Fitting a helical minibinder to riboflavin synthase

How can a small protein cover a greasy surface while satisfying the polar groups scattered through it? This site on riboflavin synthase from Chlamydia trachomatis serovar D posed that problem, mixing methionines, phenylalanines and branched hydrocarbon side chains with serines, a threonine and charged residues.

Target sequence: MFSGIIQEVARVDLIHHLRDSMEIGVFARKLIDVVPGSSFSVDGICLTLVKRQYELLFFDVTEETMAWTTIKDYTVGTMVNLERSVRLGDEIGGHFVSGHVCGIGTIIAIEKSYMFFKAPANLVPYILEKGFIAIDGISLTIARVKGDIFSVSLIPETRARTSLGYKQVGAHVNMEPDMMTKMQVDTIMRFHAEKEISK

Starting binder, 64 residues: RSLQEQLQENADKLDRMLEEDLREGAENGEDSEEGVEALRRIFEDMKNRLRRFYRRLMRAAARQ

The predicted pose of the binder on its target:
């Protein structure tokens, strides 16, 4: 599991395309005490560390992961958010983030301390004002919602310490809804649907 | 799929996620007693939030 607090913004240094998958190598300067088999969030995508060569961390990416995330569009030089899985004993500073990206959104405006996103249709029910969302693995609080558009308030530290500082209007981001919100909304929807059938 | 059954289904999902996290930590030699207890408390708090939500929903359903 992850907390949505980014530990390092790292550079993609290697991409090796395979038949139905790919391997990426990510240059990480701060995450030096890591072991193969550990889970990492890479832009909110839960990946397993396969091997390490000095500061280069290698991950295998499945076809399904490529289909549902921004990782299919990575190039050498892409800057990504890294968080290792919560170590037993670590404090959690954000909210619960599973690392299972549920869709891709788009940055549609940046205004002072706010960033505005368009969400894919399947996530819209789970995007609620004052709720949590993970954007490229970053735990963020939702400010305003209108239809499939929502905003977050970004403090300067978040922009400075995450890949969001490198992105412009039109850029794609990975989105994971808050799991607690999803469980509650899905329950309410099923409750209302079953009530209608019972009439 | 009663509301009680849906609560149990979601609570079981949280328990499986906790077990998976604990197994990974043990396999990678990343366990501490304090860390395991902290993680269990986080998941228990999430389950308690679900239980409160379902109790309120069950009360609303009973008041029809």
């Amino acid at each position: 599991m992850f907390s949505g607090i980014i530990q390092e913004v790292a550079r993609v240094d290697l991409i090796h395309h395979l038949r139905d998958s790919m391997e990426i190598g990510v240059f990480a300067r701060k995450l030096i005490d890591v072991v193969p088999g550990s889970s990492f969030s890479v832009d909110g995508i839960c990946l397993t560390l396969v091997k390490r060569q000095y500061e280069l961390l290698f991950f295998d990416v499945t076809e399904e992961t490529m289909a549902w995330t921004t990782i299919k569009d990575y190039t050498v030089g892409t800057m990504v958010n890294l968080e290792r899985s919560v170590r037993l004993g670590d404090e959690i500073g954000g909210h619960f983030v599973s690392g299972h990206v549920c869709g891709i959104g788009t940055i549609i405006a940046i205004e002072k301390s706010y960033m505005f996103f368009k969400a894919p249709a399947n996530l819209v029910p789970y995007i609620l004002e004052k709720g949590f969302i993970a954007i490229d693995g970053i735990s963020l609080t939702i400010a305003r919602v209108k239809g499939d558009i929502f905003s977050v308030s970004l403090i300067p530290e978040t922009r400075a310490r995450t890949s969001l500082g490198y992105k412009q209007v039109g850029a794609h981001v990975n989105m994971e809804p808050d799991m607690m919100t999803k469980m509650q909304v899905d329950t309410i929807m099923r409750f209302h649907a079953e009530k209608e059938i019972s009439k | 799929r009663s509301l009680q059954e849906q609560l149990q289904e979601n609570a079981d999902k949280l328990d499986r996620m906790l077990e998976e996290d604990l197994r990974e930590g043990a396999e990678n030699g990343e366990d501490s007693e304090e860390g395991v207890e902290a993680l269990r408390r986080i998941f228990e708090d999430m389950k308690n939030r679900l239980r409160r939500f379902y109790r309120r929903l069950m009360r609303a359903a009973a008041r029809q």

All structures and outcomes here were computed, with effects on binding inferred from modelled complexes rather than measured.

The binder began with two helices laid against the target. Each round mutated the best design so far, called the parent. Mutated residues always belonged to the binder.

Round 1 changed glutamine 6 to tryptophan in the first helix and phenylalanine 43 to tryptophan in the second. Predicted binding was far weaker. Gln6 had rested against the target's Arg190, and Phe43 against its Met1 and Phe96, but the mutant could not be placed reliably. Either large ring may have crowded the interface.

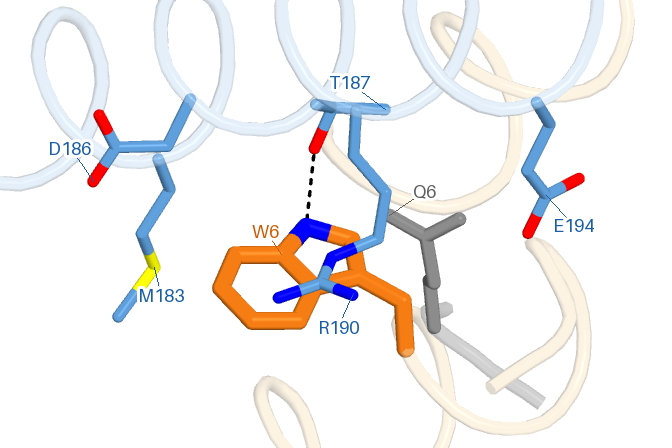
Glutamine 6 to tryptophan near Thr187 and Arg190, with the old side chain gray, the new one orange and target residues blue. The close-ups each come from a single predicted structure, whose polar contacts are dashed; a bond that most other predictions lack is treated as absent in the text.

Round 2 paired glutamine 6 to methionine with tyrosine 54 to phenylalanine, and the modelled interface deteriorated. Met6 reached the target's Thr187 as well as Arg190. On the second helix, Phe54 still touched Thr187 but lacked the hydroxyl that had hydrogen-bonded to it. That loss was a plausible cause, although the binder's Asn10 picked up a bond to the same threonine.

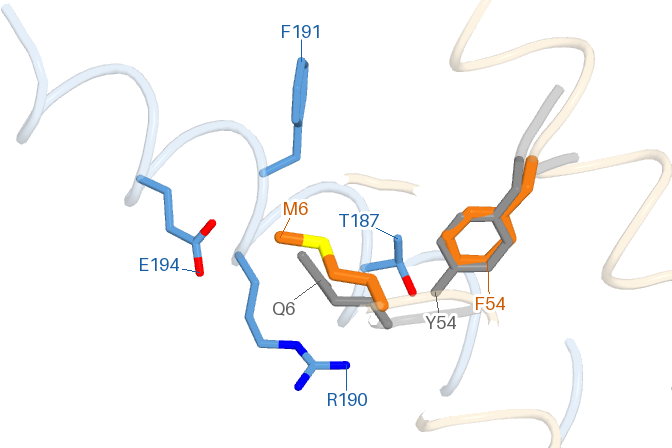
Glutamine 6 to methionine and tyrosine 54 to phenylalanine, beside target Thr187 and Arg190.

In round 3, phenylalanine 53 to tyrosine was predicted to weaken binding greatly. This second-helix ring had lain against the target's Gln184, Thr187 and Ile188, and adding a hydroxyl left no trustworthy binding arrangement. Perhaps the hydroxyl found neither room nor a partner to replace its water.

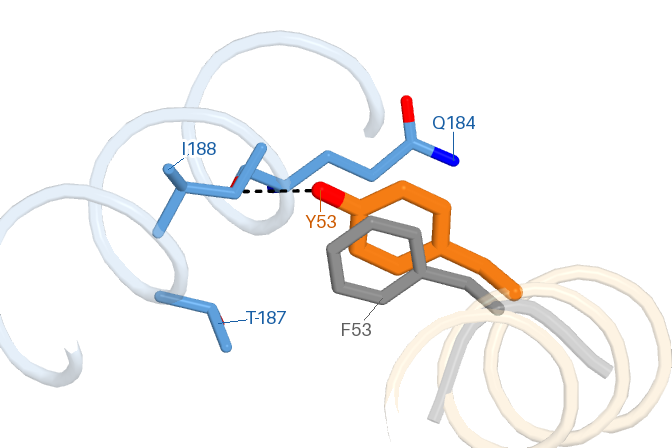
Phenylalanine 53 to tyrosine, with target Gln184, Thr187 and Ile188.

Round 4, glutamate 24 to serine in the first helix, probably weakened predicted binding. Glutamate had hydrogen-bonded to both the backbone and side chain of target Ser39. The shorter serine bonded to target Arg87 instead, while the binder's Asp21 lost its hold on target Met1, possibly a poor exchange.

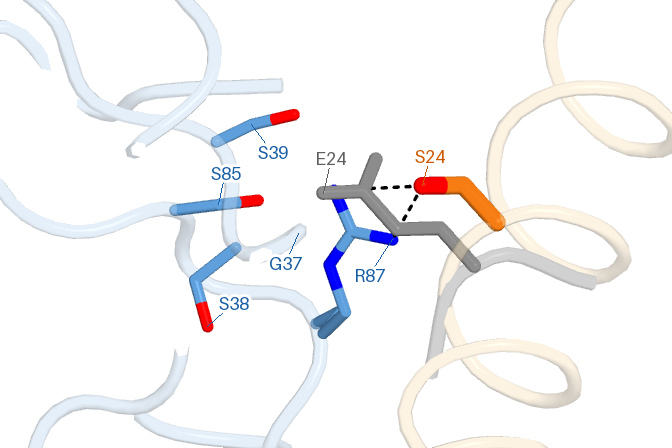
Glutamate 24 to serine, among target Ser39, Ser85 and Arg87.

Round 5 changed glycine 25 to alanine, which was expected to help slightly and gave the first new parent. Neither residue made steady contact with the target, so contacts did not explain the gain. Alanine favors helical structure more than glycine does and may have steadied the first helix.

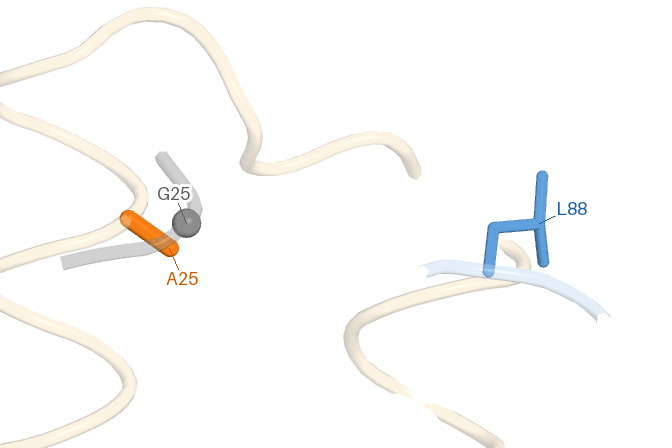
Glycine 25 to alanine, near target Leu88.

Round 6 made two second-helix mutations, glycine 35 to glutamate and phenylalanine 53 to valine, together predicted to be harmful. Glu35 leaned on target Leu88, which glycine had only grazed. Val53 touched the target's Thr181 and Gln184, giving up Thr187 and Ile188. The binder shifted, and its Leu14 left target Met179 and Met183. Removing the ring may have unseated it, though neither mutation was tested alone.

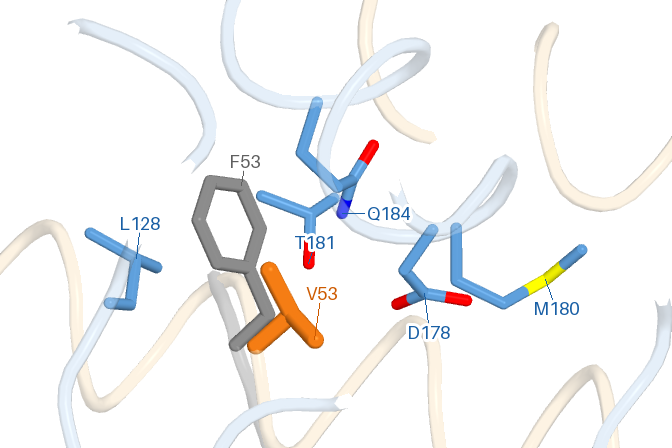
Phenylalanine 53 to valine near target Thr181 and Gln184, with the old binder laid onto the new pose.

In round 7, arginine 49 to glutamate was expected to hurt. Both side chains lay against target Met180 from the second helix, so that contact offered no explanation. Elsewhere, the binder's Ile42 traded the target's Met1 and Ile92 for Phe96.

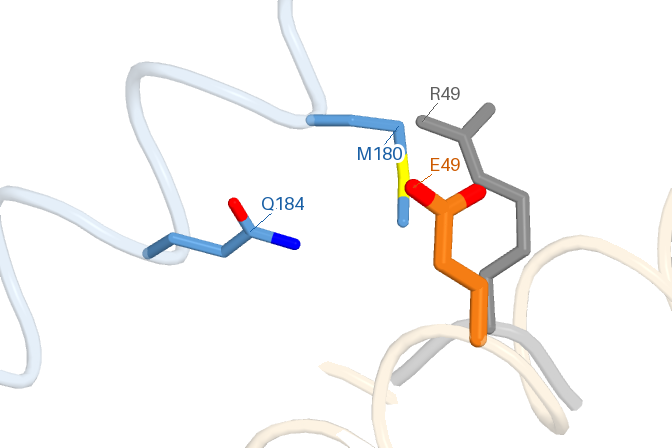
Arginine 49 to glutamate, beside target Met180 and Gln184.

Round 8 combined aspartate 21 to valine in the first helix with valine 36 to alanine in the second. Predicted binding was stronger, and both were kept. Asp21 had only brushed target Met1 in the parent, whereas Val21 settled against it. Ala36 met target Leu88, where Val36 had lacked a steady partner, and the binder's Glu24 gained a hydrogen bond to target Ser85. Hydrocarbon plausibly suited the methionine better than a carboxylate did, but the credit belonged to the pair.

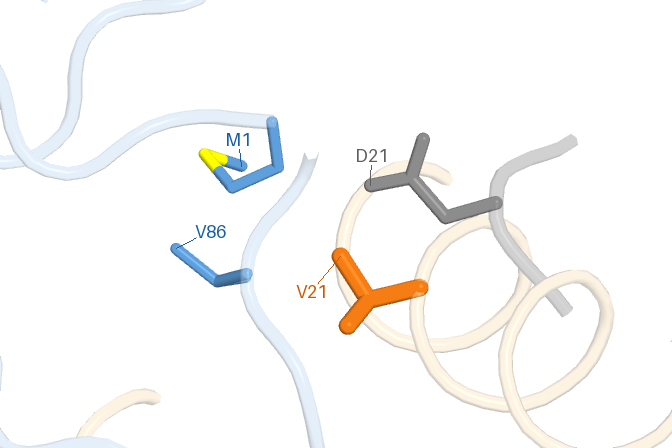
Aspartate 21 to valine, with target Met1 and Val86.

Round 9 repeated arginine 49 to glutamate on the new parent. This time it was predicted to be harmless, but it offered no gain and was not kept. Contact with target Met180 again persisted, suggesting that the cost of this charge reversal depended on the surrounding design.

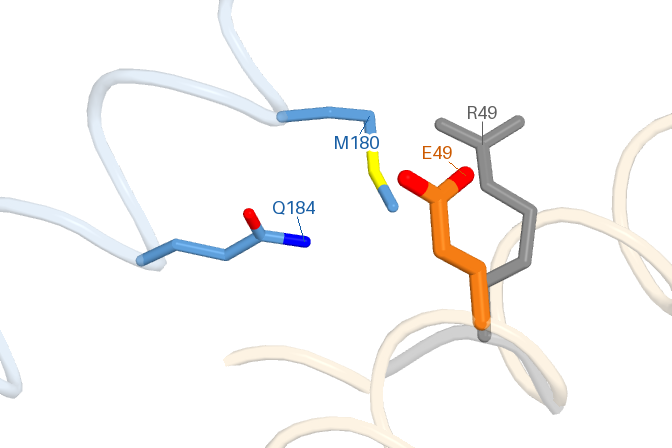
Arginine 49 to glutamate, shown with target Met180 and Gln184.

Round 10 changed lysine 13 to phenylalanine and methionine 17 to tryptophan, both in the first helix, and predicted binding was weaker. Phe13 kept target Met183 and added Met179, while Trp17 kept target Met1 and Met179 and added Phe96 and Ser98. However, the binder's Leu3 and Leu14 lost contacts, and its Glu24 lost the bond to the backbone of target Ser39. The rings may have gained local contact at the expense of the wider fit.

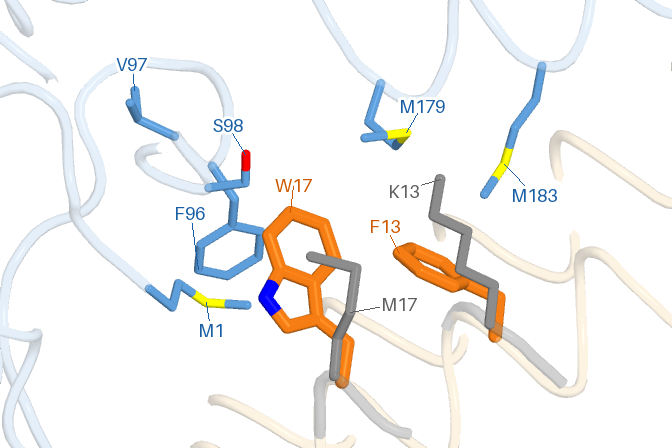
Lysine 13 to phenylalanine and methionine 17 to tryptophan, among target Met1, Phe96, Met179 and Met183.

With glycine 35 to isoleucine in round 11, the modelled interface deteriorated sharply. Glycine had skimmed the target's Leu88 and Gly89, whereas isoleucine merely grazed its Val86, and the bond from binder Glu24 to the Ser39 backbone was lost. Together with round 6, this suggested little room for a large side chain beside this target loop.

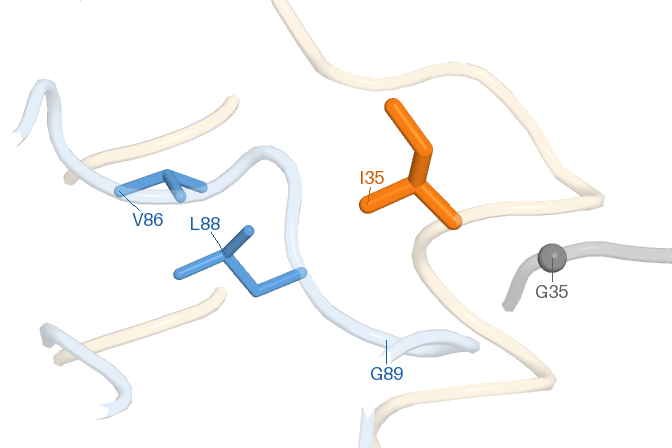
Glycine 35 to isoleucine, near target Val86, Leu88 and Gly89.

Round 12 changed arginine 1 to proline at the chain's start and glutamate 30 to proline in the connecting loop. The pair was predicted to be slightly helpful and was carried forward. Position 1 stayed in faint contact with target Glu194. Glu30 had touched the target's Arg87 and Leu88 and bonded to the Leu88 backbone, while Pro30 scarcely reached Leu88. Nearby, the binder's Ala25 and Asn28 gained contacts with target Arg87 and Ser38, respectively. Proline restricts the backbone and may have set the loop in a useful shape.

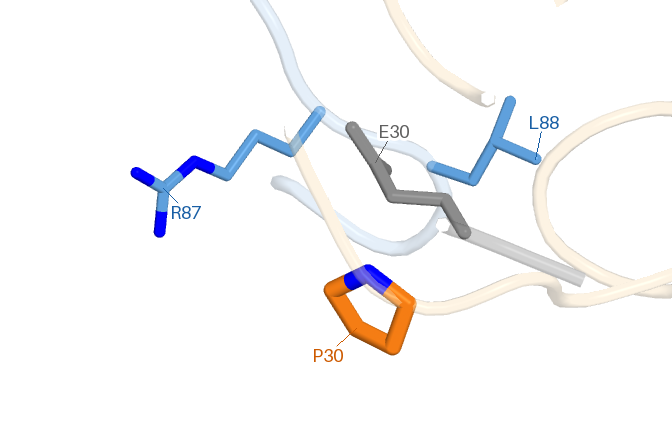
Glutamate 30 to proline, beside target Arg87 and Leu88.

In round 13, serine 32 to asparagine in the loop and leucine 50 to threonine in the second helix made predicted binding far weaker. Asn32 kept serine's contact with target Leu88, bonded to its backbone and reached Gly89. Thr50 kept target Met180 but lost Met183, and binder Glu24 lost its bonds to target Ser39. Threonine, smaller, more polar and less suited to helices, may have fitted the methionines poorly, though the loop mutation could also have mattered.

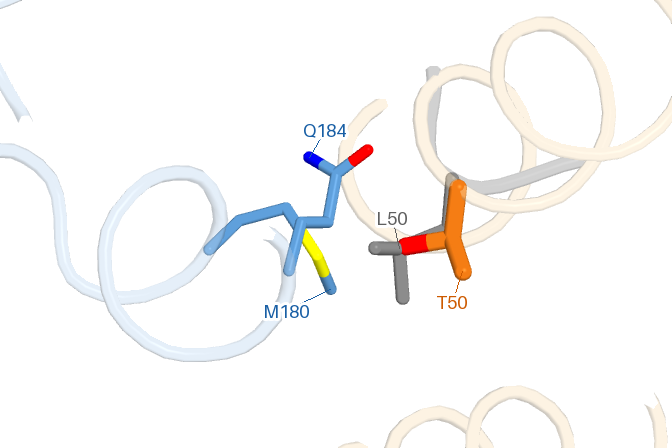
Leucine 50 to threonine near target Met180 and Gln184, with the old binder laid onto the new pose.

Round 14, glutamate 37 to glutamine, left predicted binding about the same, and the parent stood. Neither side chain steadily engaged the target from this second-helix position, which may be why removing the charge mattered little.

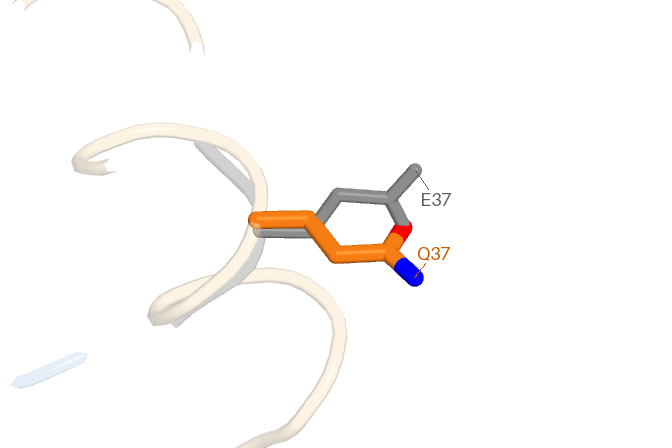
Glutamate 37 to glutamine, with no target residue close enough to draw.

Round 15 joined glutamine 6 to methionine with leucine 39 to isoleucine. They were predicted to strengthen binding slightly and were kept. Met6 rested on target Arg190, which glutamine had only brushed in this parent, and an arginine's hydrocarbon stem can suit such a partner. On the second helix, Ile39 remained peripheral, exchanging a light touch on target Met1 for one on Val86. The result also pointed toward Phe54 as the liability in round 2, although the parents differed.

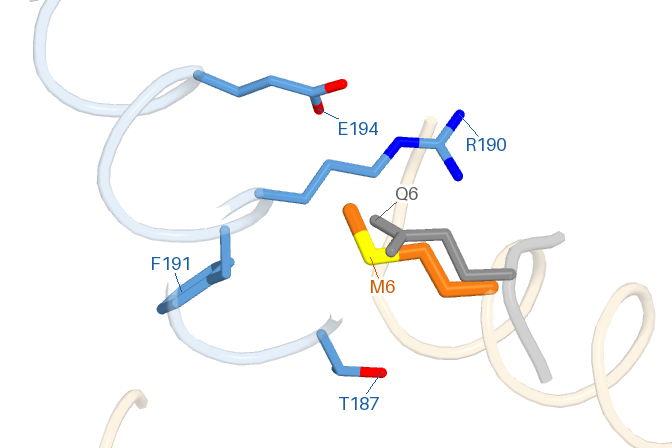
Glutamine 6 to methionine, with target Thr187, Arg190 and Phe191.

That round produced the best design overall, carrying Pro1, Met6, Val21, Ala25, Pro30, Ala36 and Ile39. Its interface was modelled with confidence, and its predicted binding was far stronger than at the start.

Final binder: PSLQEMLQENADKLDRMLEEVLREAAENGPDSEEGAEAIRRIFEDMKNRLRRFYRRLMRAAARQ

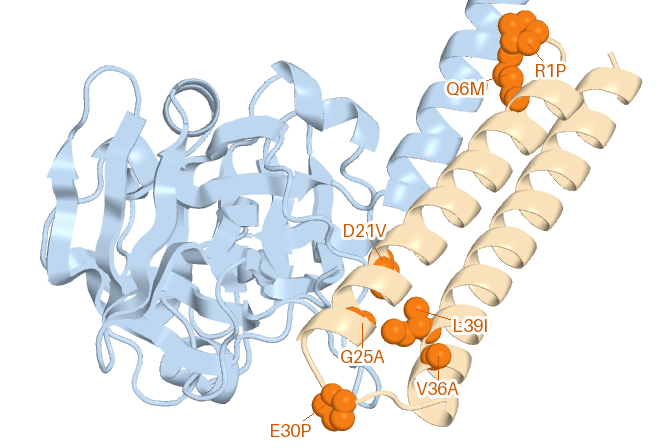
The final complex, with the target pale blue, the binder pale orange and side chains changed from the start as orange spheres.

The predictions favored a largely hydrophobic binder face with a few well-placed polar groups. Along the target's helix, that meant Phe53 against Gln184, Thr187 and Ile188, with the hydroxyl of binder Tyr54 bonded to Thr187. The binder's nonpolar Leu14, Met17, Phe43 and Met46 covered the target's Phe96, Met179, Met180 and Met183, and binder Val21 covered target Met1. Toward one end, binder Glu24 supplied a long carboxylate to target Ser39 and Ser85. Toward the other, target Arg190 met binder Met6 and formed a salt bridge with binder Glu9.

Near the target loop around Leu88, the predictions favored a compact binder surface, with alanines at 25 and 36, glycine at 35 and proline at 30. They disfavored tyrosine at 53, isoleucine at 35 and probably serine at 24. Less certainly, because the mutations came in pairs, they argued against larger rings at 6, 13, 17 and 43, threonine at 50, valine at 53 and removing the hydroxyl at 54.